# Shaping an antibody against Csm2

The target is Csm2, a type III CRISPR system protein from Negativicutes. Its site is a largely helical surface, rich in charged side chains and bordered by loops.

Target sequence: MMLEENKIVDRAQQVMGNLSRKGQMVTTSQIRKFLTAVNTVTEKVNAYKLEKTDEYDTLPVELQAQIKYLKVKLAYQIGRNRSKWGNPVEDFEKEAGLISLIDGIKSSTKEYEKFAHYIEALVAFHKFYGGKD

Starting antibody Fv: VH: DVQLQESGPSLVKPSQTLSLTCSVTGDSIKRYFLSWIRKFPGNRLEYMGYVNKYGETAYNPSLKSRISITRDTSKNQYYLDLNSVTTEDTATYYCANNGDDYWGQGTLVTVSA VL: DIVLTQSPATLSVTPGNSVSLSCRASQSVFNNLHWYQQKSHESPRLLIKYTTYSESGIPSRFSGSGSGTDFTLSINSVETEDFGMYFCQQSNFDSFTFGGGTKLEIK

The two are predicted to dock like this:
Amino acid sequence: MMLEENKIVDRAQQVMGNLSRKGQMVTTSQIRKFLTAVNTVTEKVNAYKLEKTDEYDTLPVELQAQIKYLKVKLAYQIGRNRSKWGNPVEDFEKEAGLISLIDGIKSSTKEYEKFAHYIEALVAFHKFYGGKD
Amino acid sequence: DVQLQESGPSLVKPSQTLSLTCSVTGDSIKRYFLSWIRKFPGNRLEYMGYVNKYGETAYNPSLKSRISITRDTSKNQYYLDLNSVTTEDTATYYCANNGDDYWGQGTLVTVSA
Amino acid sequence: DIVLTQSPATLSVTPGNSVSLSCRASQSVFNNLHWYQQKSHESPRLLIKYTTYSESGIPSRFSGSGSGTDFTLSINSVETEDFGMYFCQQSNFDSFTFGGGTKLEIK
Repeated sequence: MMLEENKIVDRAQQVMGNLSRKGQMVTTSQIRKFLTAVNTVTEKVNAYKLEKTDEYDTLPVELQAQIKYLKVKLAYQIGRNRSKWGNPVEDFEKEAGLISLIDGIKSSTKEYEKFAHYIEALVAFHKFYGGKD
Repeated sequence: DVQLQESGPSLVKPSQTLSLTCSVTGDSIKRYFLSWIRKFPGNRLEYMGYVNKYGETAYNPSLKSRISITRDTSKNQYYLDLNSVTTEDTATYYCANNGDDYWGQGTLVTVSA
Repeated sequence: DIVLTQSPATLSVTPGNSVSLSCRASQSVFNNLHWYQQKSHESPRLLIKYTTYSESGIPSRFSGSGSGTDFTLSINSVETEDFGMYFCQQSNFDSFTFGGGTKLEIK
């Protein structure tokens, strides 16, 4: 699954609106380690981009591996937040489609940047809809 | 293990209010998002509305003027009221934990003079 | 509002053969598309949520695919217990909706 550039913000708003209306909103603390990992990878991708002028950028294998590892960070938070009453982190992951989007990045610098913008928009709308820390 | 069961009248006259109860066992309803869904005789499903774990509701726009979904956490029950029914409201009515495996058995309600 | 169009309306199949059921959305619903089965005299049963995730206890012959506006439920080697109605449902917009259904029947 891939994001269209012109729909990133609309998608993020819809995800958080849906979770809010359903009473399934995740807290920031429940996904903090995942969000921190995304920020770290984004900084590394930005540094890589500053060294490149090629319009056909592909990510080095090391960054591709770190992007795939974002799934591990997310899976850890899903597992630690499981209870008989539900799993807000799993609801967030499934509503936002994060694992599928991470898989779709592969080696593409451009796809990672769209993913990073989507995460930023999700965080913004989480706060907009009254999500708690 | 959570179980849901619909109850209420099987026959309602036109212009009356259809009132159904969804009784839940196995857990407290304070933690659930519950939907009302109906199946018409032609095997078409219609999503009627839901109530979330905070007691907030959303309704199908086509029903919004006539529908009410409520709950009583002390009785562990959800309720559906559909006002001003017609024969076109004849259907099997289900309560369900939305998107999950927990559905009631369904109750057939016939609207007939 | 979002319209989900299921095709075909009826699908006749000999047990042991494989089939695919189509659901098309009038607008993108991303991955927020779910599949239900309803056999005669039973409540609906969730098979697949979020396009591809099989629910616990669902036989592996059921699988989902697609994205955006075009979605498919595949049943490999249909068994006699699989006959019944199949519905798609979207949860990406405020007003949840069901498709019109596909009846799977014995050929």

Every structure and outcome here is computed, with no experimental confirmation. Binder residues carry H: (heavy chain) or L: (light chain), target residues have no prefix, and numbering is sequential along each chain.

## The heavy-chain loops and the Lys94–Glu95 patch

Round 1. H:Arg31 rests against Trp85, and H:Tyr54 against Gly23. How does binding shift, if at all, with H:R31Y/H:Y54F?

Result: Predicted binding shifts sharply upward, and this becomes the working design. Both positions keep their partners, while L:Phe30 gains contact with Gln14 and L:Asn92 loses some hydrogen bonding. An aromatic ring may suit Trp85 better than flexible arginine, though neither change is tested alone.

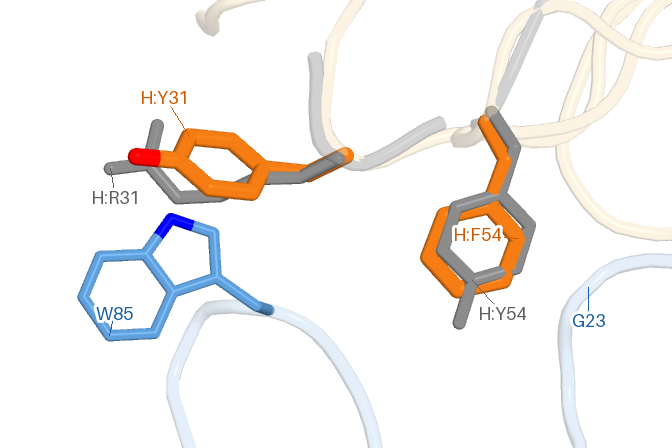
H:R31Y/H:Y54F beside Gly23 and Trp85, with old side chains gray, new ones orange and target residues blue. The close-ups each come from a single predicted structure, whose polar contacts are dashed; some don't hold up in repeat predictions, and the text doesn't count them.

Round 2. H:Phe33 touches Lys22, while L:Tyr50 lies against Lys94 and hydrogen-bonds to Glu95. Does H:F33M/L:Y50M reduce affinity?

Result: Yes, predicted affinity falls steeply, so the working design stands. No reliable binding arrangement emerges. Methionine cannot replace tyrosine's hydroxyl, which may contribute.

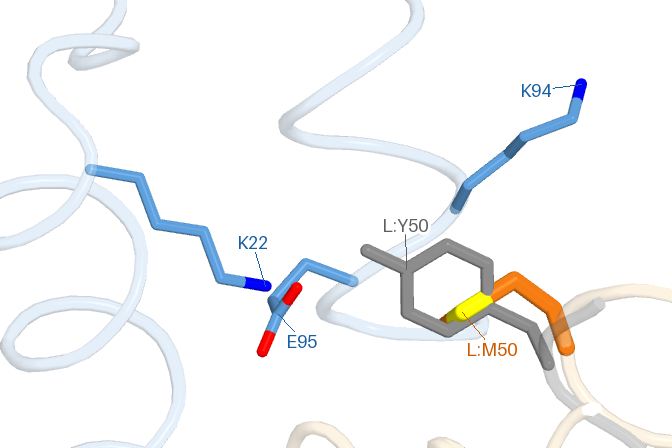
L:Y50M laid onto the earlier pose, near Lys22, Lys94 and Glu95.

Round 3. L:Tyr53, like L:Tyr50, leans on Lys94. Is binding better after L:Y50L/L:Y53S, or not?

Result: It is predicted to be far worse, and both changes are dropped. The antibody's placement becomes uncertain, perhaps because the rings had supported the long hydrocarbon stem of Lys94.

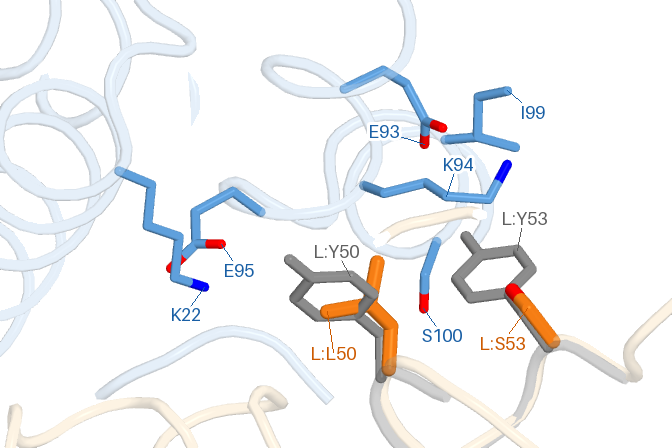
L:Y50L/L:Y53S on the earlier pose, near Glu93, Lys94 and Glu95.

Round 4. H:Tyr50 grazes Arg21 and Lys22, L:Asn31 hydrogen-bonds to the Lys94 backbone, and L:Tyr50 to Glu95. Can I order H:Y50I/L:N31L/L:Y50F without worrying about losing binding?

Result: No, binding is expected to drop sharply, and the working design stays. The complex is too uncertain to read, but neither new light-chain side chain can hydrogen-bond, a plausible cost.

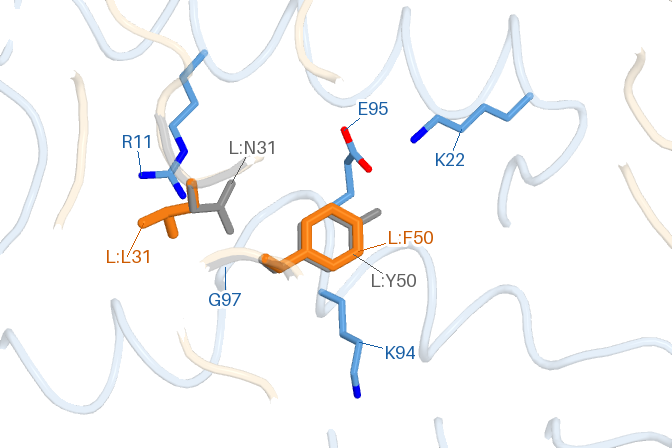
L:N31L/L:Y50F on the earlier pose, near Lys94, Glu95 and Gly97.

Round 5. H:Phe33 meets Lys22, and L:Asn31 holds the Lys94 backbone. Is H:F33W/L:N31T likely to strengthen binding?

Result: No, it is predicted to weaken it greatly, and neither change is kept. No dependable fit appears. Tryptophan may be too bulky here, or threonine too short to reach the backbone.

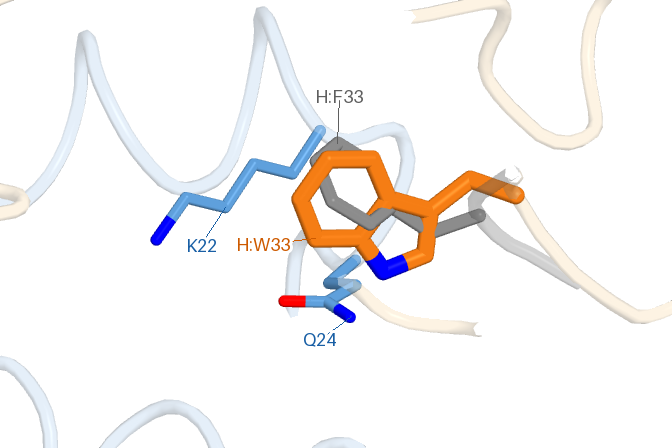
H:F33W on the earlier pose, beside Lys22 and Gln24.

Round 6. H:Tyr31 sits against Trp85, and L:Asn32 hydrogen-bonds to Glu95. Good or bad for binding: H:Y31R/L:N32S?

Result: Bad, in the prediction, so the pair is discarded. Arginine still meets Trp85, but serine only brushes Glu95, and packing around Gln14 loosens. The missing bond to Glu95, the missing ring, or both could be responsible.

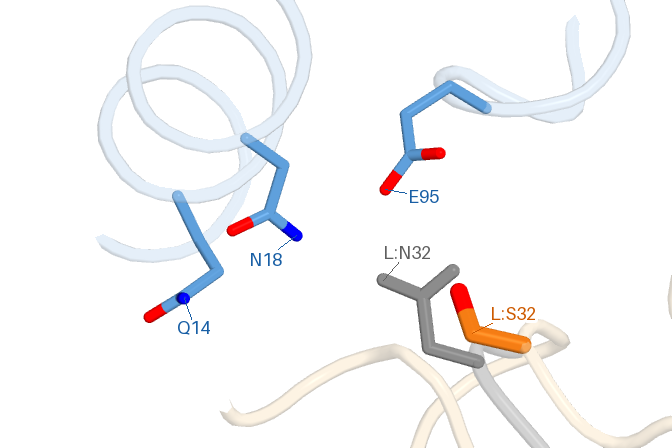
L:N32S with Gln14, Asn18 and Glu95.

## The stretch from Arg11 to Gly23

Round 7. H:Tyr50 skims Arg21 and Lys22, H:Lys53 hydrogen-bonds to the Gly23 backbone, and L:Phe30 covers Arg11 and Gln14. How does binding shift with H:Y50E/H:K53S/L:F30W?

Result: Computed binding shifts far downward, leaving the working design unchanged. Without a trustworthy complex, contacts cannot show which change is responsible.

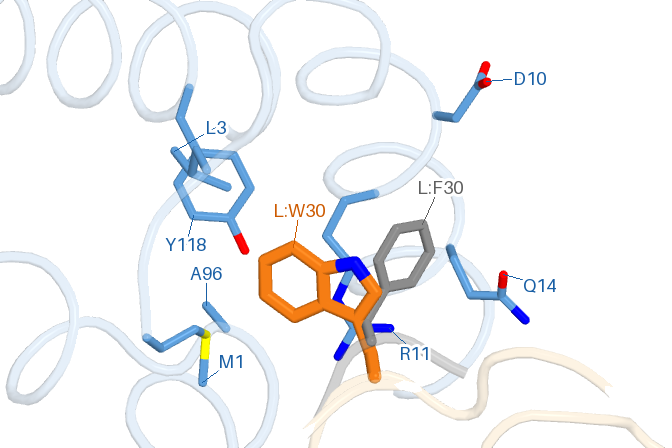
L:F30W near Asp10, Arg11 and Gln14.

Round 8. H:Asn52 hydrogen-bonds to the Arg21 backbone and nestles against Lys22 and Gly23, while L:Asn31 bonds to the Lys94 backbone. Does H:N52H/L:N31K reduce affinity?

Result: Yes, modelled affinity decreases greatly, and the pair is set aside. The antibody finds no clear placement. Backbone hydrogen bonds demand precise geometry, which these larger side chains may disturb.

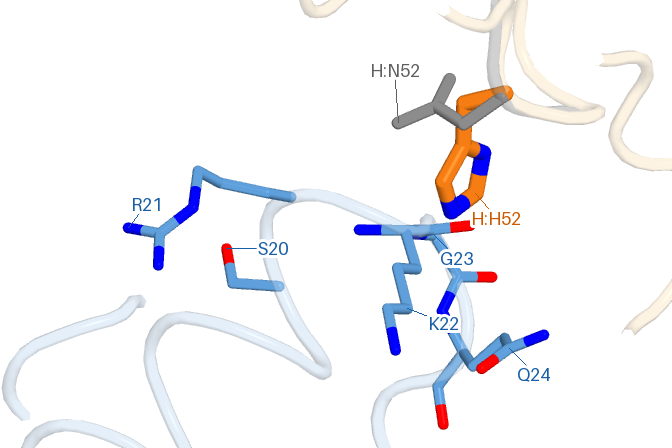
H:N52H on the earlier pose, beside Arg21, Lys22 and Gly23.

Round 9. H:Phe33 and H:Asn52 both flank Lys22. Is binding better after H:F33D/H:N52I, or not?

Result: Predicted binding is much worse, and neither change carries forward. The docking is uncertain. Aspartate might attract Lys22, but apparently not enough to offset losing the ring, asparagine's hydrogen bond, or both.

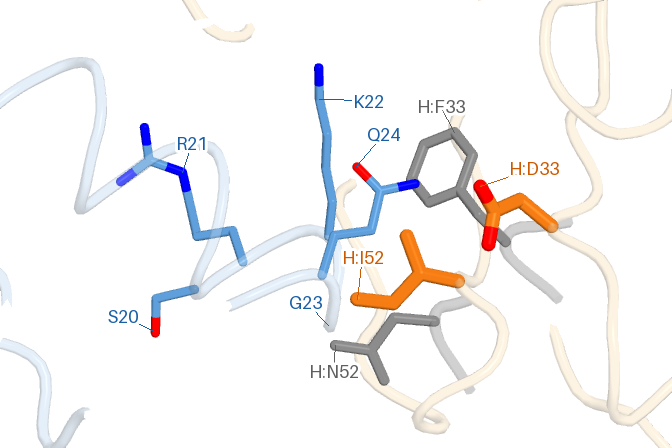
H:F33D/H:N52I on the earlier pose, near Arg21, Lys22 and Gly23.

Round 10. Framework residue L:Lys49 touches Lys94, and L:Asn92 hydrogen-bonds to Gln14 and Asn18. Can I order L:K49Y/L:N92D without risking binding?

Result: No, a large drop is predicted, so the working design remains. No convincing complex forms. Aspartate lacks asparagine's hydrogen-bond donor, and tyrosine may crowd the Lys94 patch.

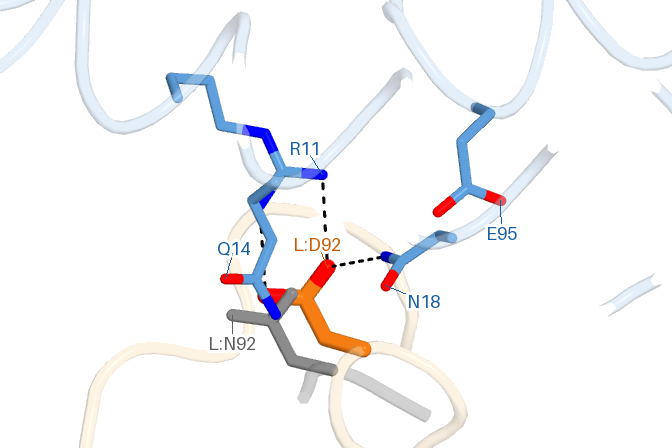
L:N92D with Arg11, Gln14, Asn18 and Glu95.

Round 11. L:Phe30 contacts Arg11 and Gln14, L:Phe93 meets Gln14, and L:Asp94 forms a salt bridge with Arg21. Is L:F30W/L:F93S/L:D94E likely to strengthen binding?

Result: Yes, predicted binding improves, and this becomes the working design. L:Trp30 spreads across Lys7, Asp10, Arg11 and Gln14. L:Ser93 makes only glancing contact, and L:Glu94 rests on Arg21 without the salt bridge. The broader ring may help, although it also appears in round 7's loss, so the accompanying changes seem to matter.

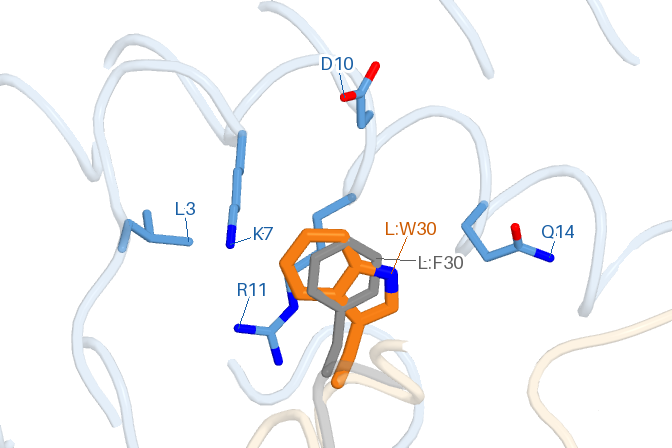
L:F30W with Lys7, Asp10, Arg11 and Gln14.

## Around Lys22

Round 12. H:Phe33 and L:Phe96 both press against Lys22. Good or bad for binding: H:F33L/L:F96W?

Result: Good, by prediction, and both changes join the working design. Each position still contacts Lys22, while L:Tyr50 gains a hydrogen bond to it and H:Tyr50 settles against Arg21. Shrinking one hydrophobic neighbor and enlarging the other may seat the lysine better.

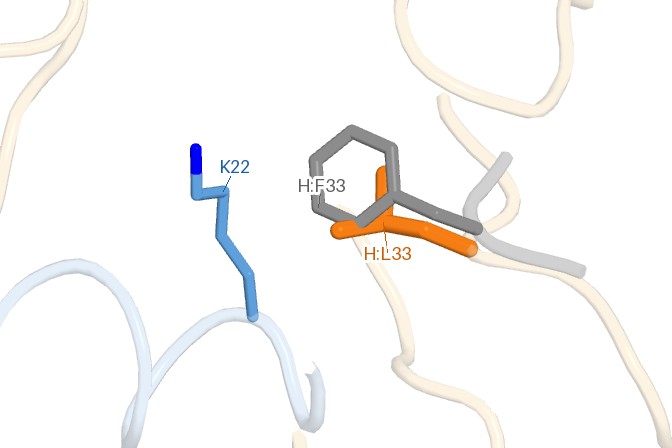
H:F33L beside Lys22.

Round 13. H:Tyr32 touches Trp85, H:Phe54 covers Gly23, and L:Trp96 meets Lys22. How does binding shift with H:Y32L/H:F54N/L:W96F?

Result: Predicted binding shifts downward, so the working design holds. H:Leu32 has no steady partner, and H:Asn54 hardly reaches Gly23. L:Phe96 still meets Lys22, whose hydrogen bonding moves from L:Tyr50 to L:Ser91. Reduced aromatic packing is a plausible cause.

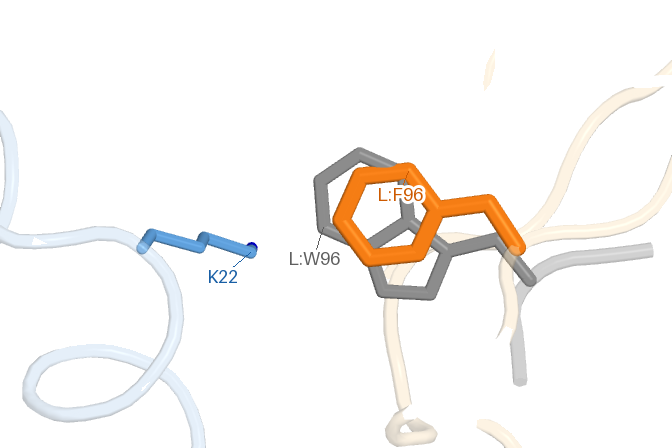
L:W96F beside Lys22.

Round 14. H:Tyr50 lies against Arg21, L:Tyr50 hydrogen-bonds to Lys22 and Glu95, and L:Ser91 grazes Asn18. Does H:Y50L/L:Y50N/L:S91D reduce affinity?

Result: Yes, computed affinity falls sharply, and the changes are dropped. L:Asp91 forms a salt bridge with Lys22, but L:Asn50 retains only Lys94, and H:Leu50 scarcely reaches the target. Lys22 loses L:Trp96 and sits near the like-charged L:Lys49, while L:Asn92 loses hydrogen bonds. These costs probably outweigh the new charge pair.

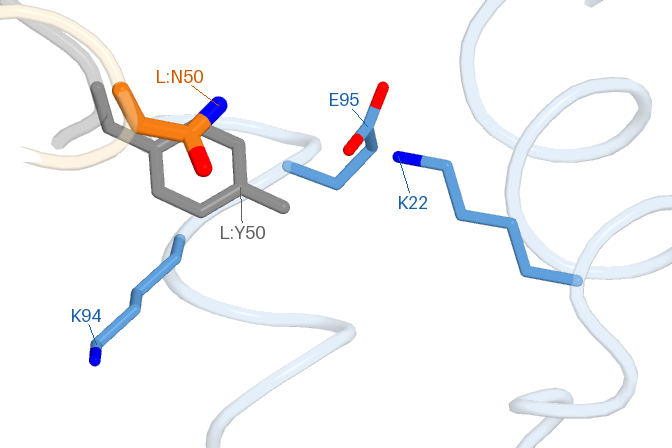
L:Y50N with Lys22, Lys94 and Glu95.

## The whole interface

The best design comes from round 12 and is predicted to bind far better than the start. It carries H:R31Y/H:F33L/H:Y54F and L:F30W/L:F93S/L:D94E/L:F96W.

Final sequence: VH: DVQLQESGPSLVKPSQTLSLTCSVTGDSIKYYLLSWIRKFPGNRLEYMGYVNKFGETAYNPSLKSRISITRDTSKNQYYLDLNSVTTEDTATYYCANNGDDYWGQGTLVTVSA VL: DIVLTQSPATLSVTPGNSVSLSCRASQSVWNNLHWYQQKSHESPRLLIKYTTYSESGIPSRFSGSGSGTDFTLSINSVETEDFGMYFCQQSNSESWTFGGGTKLEIK

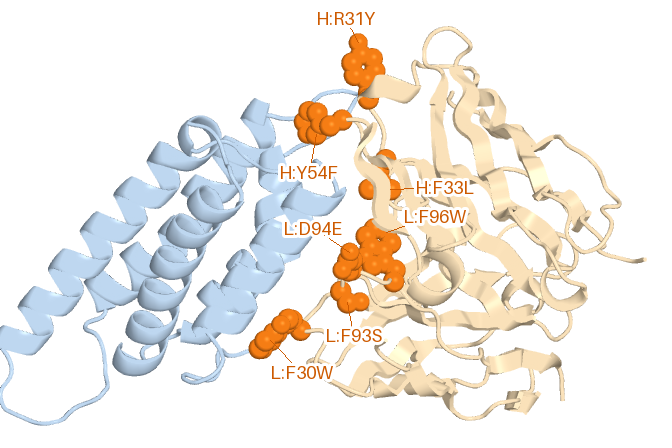
The final complex, with the target pale blue, the binder pale orange and side chains that differ from the start as orange spheres.

The predictions favor aromatic packing across this site: H:Tyr31 and H:Tyr32 on Trp85, H:Phe54 on Gly23, H:Tyr50 on Arg21, L:Trp30 on Lys7 and Arg11, and L:Tyr53 on Lys94. Around Lys22, they favor hydrophobic H:Leu33 and L:Trp96, with L:Tyr50 hydrogen-bonding to both Lys22 and Glu95. They also favor keeping the compact, hydrogen-bonding amides of H:Asn52, L:Asn31, L:Asn32 and L:Asn92.

Because the changes come in groups, each position's contribution remains an inference. Still, every variant that replaces L:Tyr50 or one of those asparagines is predicted to bind worse. Avoid giving them up, even for a possible salt bridge.